# Substitutions in a helical minibinder against a chlorophyte NUDIX hydrolase

## The starting interface

The target is a NUDIX hydrolase from core chlorophytes, or possibly one domain of it, and the binder is an 85-residue minibinder. Every structure and effect described here comes from computation, not measurement.

Target sequence: MAEGGHTYKWPRPSLTVDAVIVAAPESGSSAKLLLIQRKHDPFAGAWALPGGFVDENEPLDQAAARELQEETGVNPVDVLLTQVGAFGDPGRDPRGWCVSVAYAALVPTTELGVQAADDAEAAHWYDMQQLPKLAFDHKLIVRTALRHLAGQEAVQQRAGLRDQLAAAAEKLEGPWQERAPRKVGTEDRTTHAVRDM

Starting design: GDEREFRRLIRALERLARDPFIGPLDLFNVQTLLKQVRAARRNPNPRIRRRALRFVSRLVQRQSELIREAIRERRRARRRGGGRR

Predicted starting complex, target first:
């Protein structure tokens, strides 16, 4: 039994939230996505969405707001999060059975007090057209969130922004899961790490 | 107490939703805010509910300011029909 935890009659997944924060200045500057660089395995050093586990009895939107602030320093009242959907493909999180509920927001500025990595890794605004490789299934989450945001009426009224988000979503097509089909039995013991997740 | 403040937030958002110049995005945002206030209100844990109330109160205040500014801008633009004369 986990320390201070519950015993459940039925198996259940862990629950996380992730936040897709898109900055789209009215000035016509290119749209940017807020990402954090992960400190710990799995995917240590990789770029990912701000997010984390939901606390007991914590409202989902407030969990997303809290994780956003904890990982990036953004004041969460400056960001109105809307729910995009749930992402629960088995294997999406190599730690175990995990479902994430994703949130998205469009903000008019990158000047939200994002802190550089002062205690571990980094938080950074990436150009929507030049996103790094993303951890977990975050490629799918971002693609879905960009289409969600592009469908909003305010974005529809901004053809340049709508086209940017659609183009970025198109670049994120394809499998999110990195799977290297490797032959069992050809393991090379001179490498200390077998390529797996 | 807390229940009175929840009701105050809901009423303010409902009033904002009825503004004649509210746009579709503003209305969507008001509905999003209402959902969050109501979810906080339903929290079964009193300590977490009060913490959630403090957050949603600040969120509603900030976001309503943005919505009201958008409404004011639309009201001004509405008068451009014969020019703003």
């Amino acid at each position: 039994m986990a320390e201070g935890g519950h015993t459940y009659k039925w198996p259940r997944p862990s629950l996380t939230v992730d936040a897709v924060i898109v900055a789209a200045p009215e000035s016509g500057s290119s749209a940017k996505l807020l990402l954090i660089q992960r400190k710990h395995d799995p995917f240590a050093g990789a770029w990912a969405l701000p997010g984390g586990f939901v606390d007991e009895n914590e409202p989902l939107d407030q969990a997303a707001a809290r994780e956003l602030q904890e990982e990036t320093g953004v004041n969460p009242v400056d960001v109105l999060l809307t729910q995009v959907g749930a992402f629960g493909d088995p294997g999406r999180d190599p730690r175990g059975w995990c479902v994430s509920v994703a949130y998205a927001a469009l903000v008019p500025t990158t000047e939200l007090g994002v802190q550089a990595a002062d205690d571990a890794e980094a938080a950074h605004w990436y150009d929507m057209q030049q996103l790094p490789k993303l951890a977990f299934d975050h490629k799918l989450i971002v693609r879905t969130a960009l289409r969600h945001l592009a469908g909003q009426e305010a974005v529809q009224q901004r053809a340049g922004l709508r086209d940017q988000l659609a183009a970025a979503a198109e670049k994120l097509e394809g499998p999110w899961q990195e799977r290297a089909p490797r032959k069992v039995g050809t393991e090379d013991r001179t490498t200390h790490a077998v390529r797996d997740m | 107490g807390d229940e009175r403040e929840f009701r105050r937030l809901i009423r303010a958002l409902e009033r904002l939703a009825r503004d004649p110049f509210i746009g579709p995005l503003d209305l969507f945002n008001v509905q999003t805010l209402l959902k969050q206030v109501r979810a906080a209100r339903r929290n079964p844990n009193p300590r977490i509910r009060r913490r959630a109330l403090r957050f949603v109160s600040r969120l509603v205040q900030r976001q309503s300011e943005l919505i009201r500014e958008a409404i004011r801008e639309r009201r001004r633009a509405r008068r451009r029909g014969g020019g703003r004369r």

The binder meets the target mainly through helices 2 and 3. On helix 2, P24 and L25 rest against target E153 and A154, while F28, N29, T32 and L33 cover target L80 and T82. Binder Q36 lies against target D61 and hydrogen-bonds to the backbone of target L81. Binder N43, in a loop, and I48, on helix 3, both meet target N57.

Further along helix 3, the A52 backbone hydrogen-bonds to target Q62, and F55 lies across target Q62, A65, P76 and V77. Binder R58, L59, R62 and Q63 gather around target V77, with R62 also forming a salt bridge to target D78.

Each trial makes substitutions in the binder and is compared with the parent sequence, meaning the best design up to that point.

## Helix 3 and the flank of helix 2

Trial 1 combines A52S and R76A, and binding is expected to increase relative to the starting design. Binder position 52 keeps a hydrogen bond to target Q62, previously made through the alanine backbone, and serine adds a small hydroxyl suited to this polar neighbor. Position 76, later in helix 3, has no stable contact as either residue.

Elsewhere, binder I48 gains contact with target P59, while binder Q36, N43 and F55 lose their contacts with target D61, N57 and P76, respectively. Serine is the more direct explanation for the gain, but neither substitution is tested alone. Both are carried forward in the parent sequence.

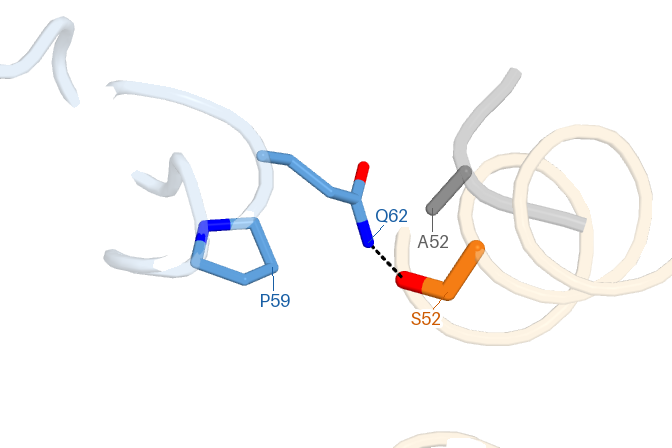
A52S beside target P59 and Q62, with the old side chain in gray, the new one in orange and target residues in blue. The close-ups each come from a single predicted structure, whose polar contacts are dashed; the text counts only contacts that most of the models share.

Trial 2 makes Q63F, which is predicted to destabilize the complex. The glutamine on helix 3 hydrogen-bonds to the backbone of target V77, whereas phenylalanine lies against target D78, V79 and L80. The added packing apparently does not compensate for leaving a backbone polar group without its partner. Q63 stays.

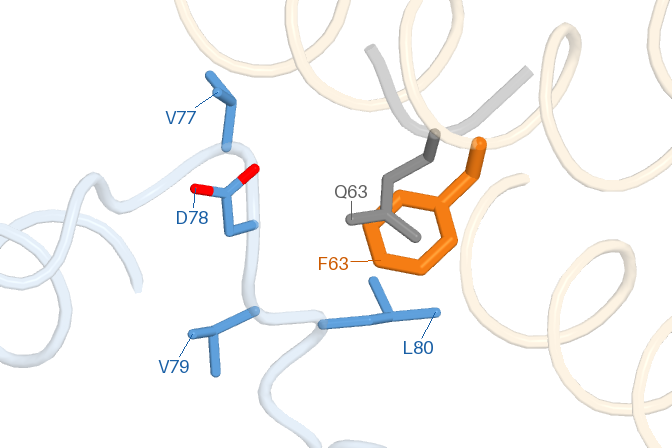
Q63F with target V77, D78, V79 and L80.

Trial 3 makes F28L, and on this prediction binding would be about the same. In the parent sequence, this helix 2 phenylalanine touches target T82 and Q152, while leucine reaches only Q152. The ring's contact with T82 therefore seems to contribute little. With no gain, F28 is retained.

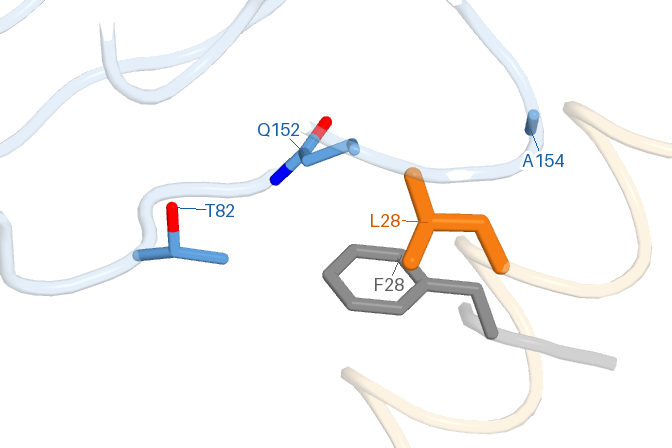
F28L with target T82, Q152 and A154.

## Around target L80, N57 and E153

Trial 4 pairs N29L with Q36Y, both on helix 2, and per the model this probably lowers affinity sharply. Leucine at 29 sits against target L80, as asparagine does. Tyrosine at 36 keeps the hydrogen bond to the target L81 backbone and adds packing against target D61 and L80. Binder F55 also regains target P76.

These contacts do not explain the loss, and the effects of the two substitutions cannot be separated. A larger set of contacts need not mean a better predicted interface. Neither substitution is kept.

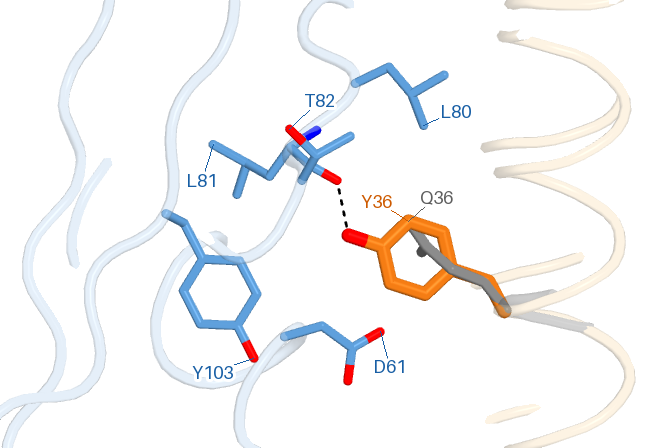
Q36Y with target D61, L80, L81, T82 and Y103.

Trial 5 introduces R51I on helix 3, and binding is expected to fall far below that of the parent sequence. The arginine only grazes target N57, yet the isoleucine variant cannot be placed on the target with confidence. So slight a contact does not account for the result. Arginine's reach or positive charge may matter near the acidic target residues E58 and D61. R51 stays.

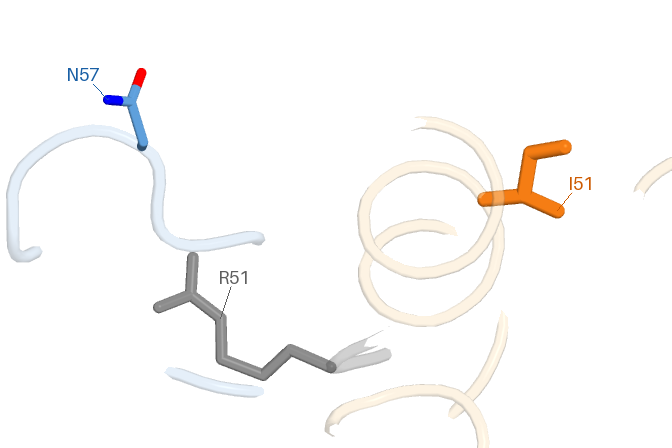
R51I near target N57, with the variant laid onto the earlier design's pose.

Trial 6 combines P24H and I48N, and the predicted outcome is a less stable complex. On helix 2, position 24 trades proline's contact with target Q157 for packing and a hydrogen bond with target E153. On helix 3, position 48 moves from target P59 to N57. Binder Q36 and F55 recover their contacts with target D61 and P76.

Losing proline's rigidity or isoleucine's nonpolar contact could outweigh these additions, but the trial does not distinguish between them. The parent sequence is unchanged.

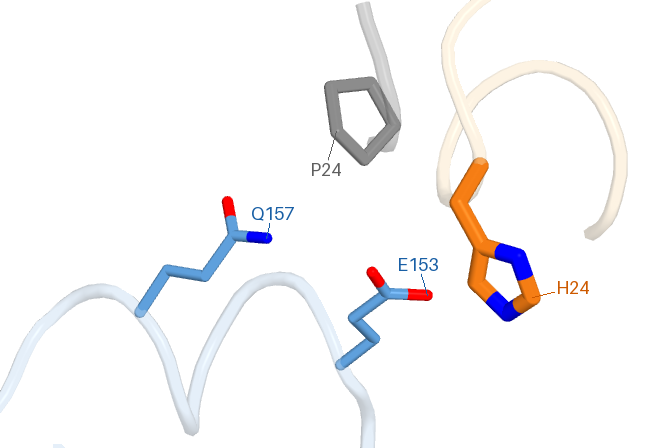
P24H with target E153 and Q157.

Trial 7 pairs Q36R with L59D, which on this prediction would make binding much weaker. In the parent sequence, Q36 hydrogen-bonds to the target L81 backbone and L59 rests on target V77 and L80. The variant has no reliable placement, so its contacts are unknown. A charged aspartate against that hydrophobic patch is a plausible cause, although the arginine may also contribute. Both are discarded.

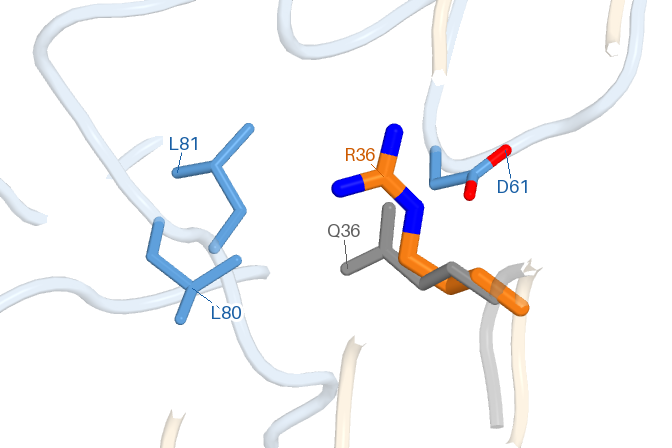
Q36R near target D61, L80 and L81, with the variant laid onto the earlier design's pose.

Trial 8 combines P24H with R47L, and modelled affinity probably drops steeply. Binder P24 touches target Q157, while R47 on helix 3 has no persistent target contact. The model finds no dependable arrangement for the new complex. Both trials containing P24H fare worse, which casts suspicion on it, but each includes a second substitution. Neither change is adopted.

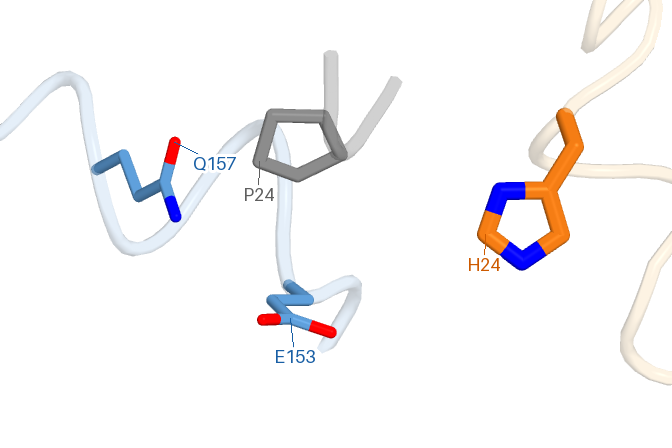
P24H near target E153 and Q157, with the variant laid onto the earlier design's pose.

Trial 9 makes R51V, and binding is expected to decrease greatly. As with isoleucine, replacing an arginine that merely brushes target N57 leaves the binder's position uncertain. Both replacements are uncharged and β-branched, so lost charge, shorter reach and poorer helix formation are all possible causes. R51 is again retained.

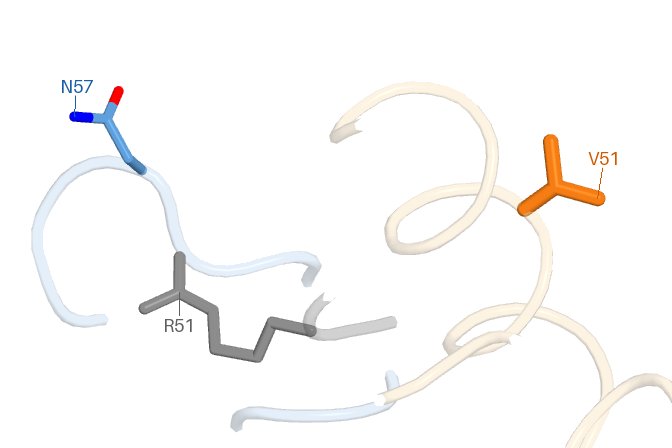
R51V near target N57, with the variant laid onto the earlier design's pose.

## Near target D61, E58 and V77

Trial 10 makes Q36K, which is predicted to stabilize the complex. Lysine preserves glutamine's hydrogen bond to the target L81 backbone, adds a salt bridge with target D61 and packs against target L80. Its flexible hydrocarbon chain and terminal amine appear well matched to a site where a leucine adjoins an acid.

The earlier tyrosine and arginine variants each carry another substitution, so they do not establish that only lysine fits here. Q36K joins A52S and R76A in the parent sequence.

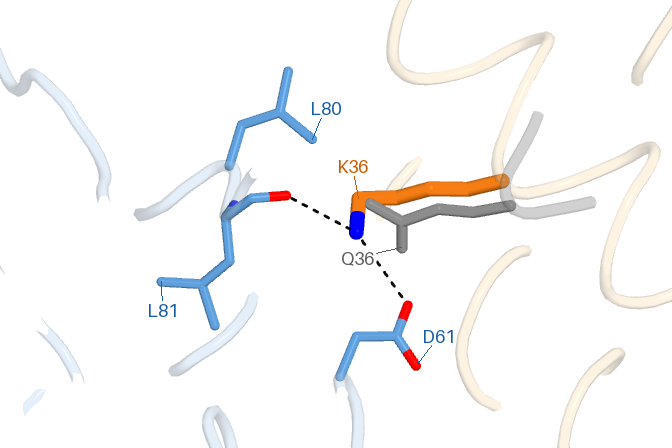
Q36K with target D61, L80 and L81.

Trial 11 makes R51H, and on this prediction binding would be far weaker. In the updated parent sequence, R51 forms a salt bridge with target E58 and a hydrogen bond with target Q62. Histidine holds no lasting contact, the binder shifts, and binder P24 and S52 lose target Q157 and Q62, respectively.

Histidine is not β-branched, but like isoleucine and valine it is shorter than arginine and is mostly uncharged. A need for a long, positive side chain would fit all three results. R51 stays.

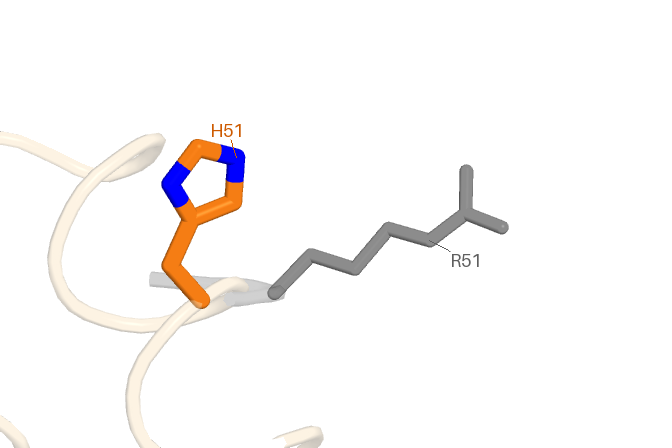
R51H, with the old binder laid onto the new pose and no target residue close enough to be drawn.

Trial 12 makes R58A on helix 3, and per the model this probably causes a large loss of affinity. The arginine makes only marginal contact with target V77, but the alanine variant has no confidently modelled binding position. The contacts leave this unexplained, though arginine may contribute through its charge or by supporting neighboring side chains. R58 is kept.

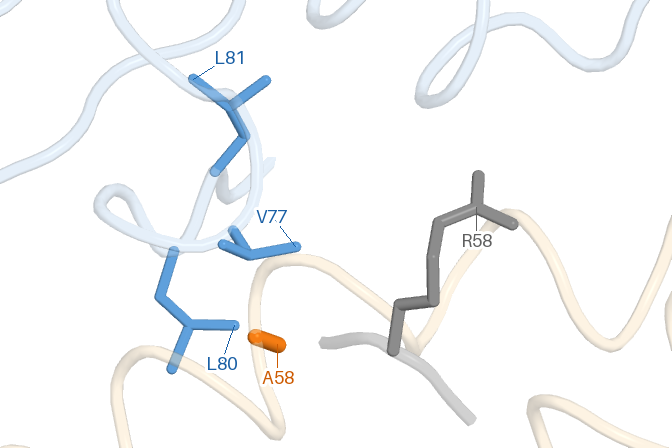
R58A near target V77, L80 and L81, with the variant laid onto the earlier design's pose.

## Helix 2 along target L80 and A154

Trial 13 introduces T32W, and binding is expected to decrease markedly. Threonine touches target L80. Tryptophan keeps that contact, extends to target T82 and hydrogen-bonds to the target L81 backbone, while binder K36 loses its own bond to that backbone. The bulky ring may be displacing a more useful interaction. T32 remains.

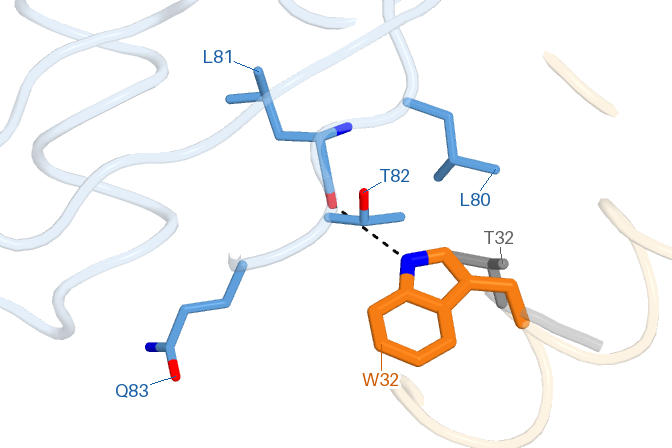
T32W with target L80, L81, T82 and Q83.

Trial 14 combines L25F and G81A, and the predicted stability of the complex is essentially unchanged. Phenylalanine at 25 keeps leucine's contact with target A154 and also reaches target L106. Position 81, near the end of helix 3, has no regular target contact before or after, and binder R58 settles against target V77. The pair is not carried forward.

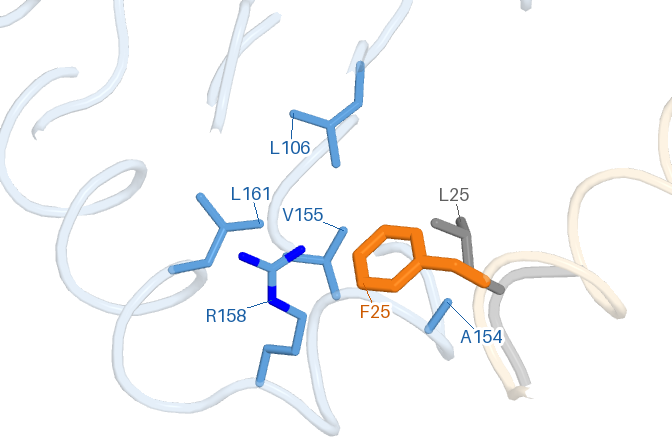
L25F with target L106, A154, V155, R158 and L161.

Trial 15 makes L25F alone, and on this prediction binding would be little different. The ring again contacts target L106 and A154, and binder R58 again lies against target V77. This site appears to accept a larger hydrophobic residue without rewarding it, and the comparison suggests that G81A has little effect. L25 is retained.

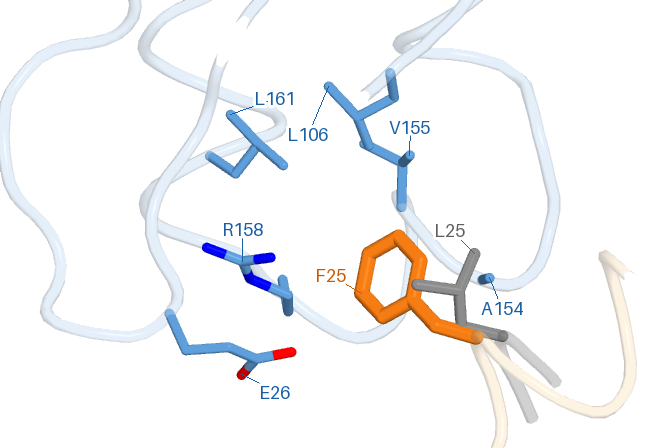
L25F with target E26, L106, A154, V155, R158 and L161.

## The complete interface

The best design is the one from trial 10, carrying Q36K, A52S and R76A. Its interface is modelled with confidence, and it is predicted to bind more strongly than the starting design.

Final design: GDEREFRRLIRALERLARDPFIGPLDLFNVQTLLKKVRAARRNPNPRIRRRSLRFVSRLVQRQSELIREAIRERRAARRRGGGRR

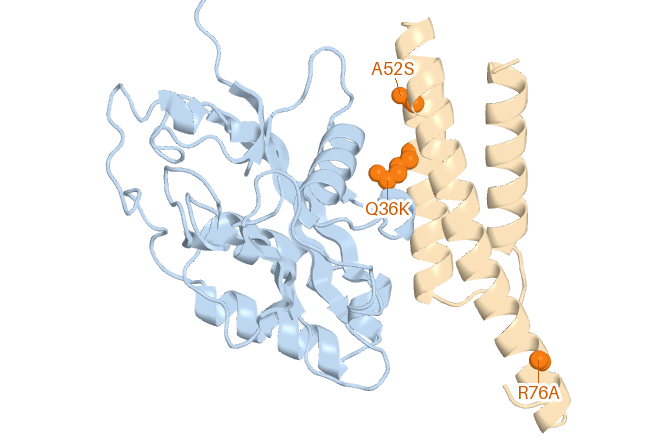
The final complex, with the target in pale blue, the binder in pale orange and side chains that differ from the start as orange spheres.

The predictions favor a binder that covers target V77 and L80 and pairs positive side chains with the surrounding acids. Binder K36 meets target D61, R51 meets E58, and R62 meets D78. Lysine at 36 is the only gain traced to a single substitution, and every replacement of R51 or R58 is strongly disfavored. Binder L33, F55 and L59 supply hydrophobic packing, although none is varied alone.

The predictions also favor preserving hydrogen bonds to the target backbone, from binder K36 to L81 and from Q63 to V77. A compact residue suits binder position 32, and serine at 52, introduced with R76A, suits target Q62. Binder positions 25 and 28 accept either leucine or phenylalanine.

The changes to avoid are large aromatics at binder positions 32 and 63, and the removal of R51 or R58 merely because their contacts look slight. Paired substitutions suggest further caution with histidine at 24 and an acid at 59.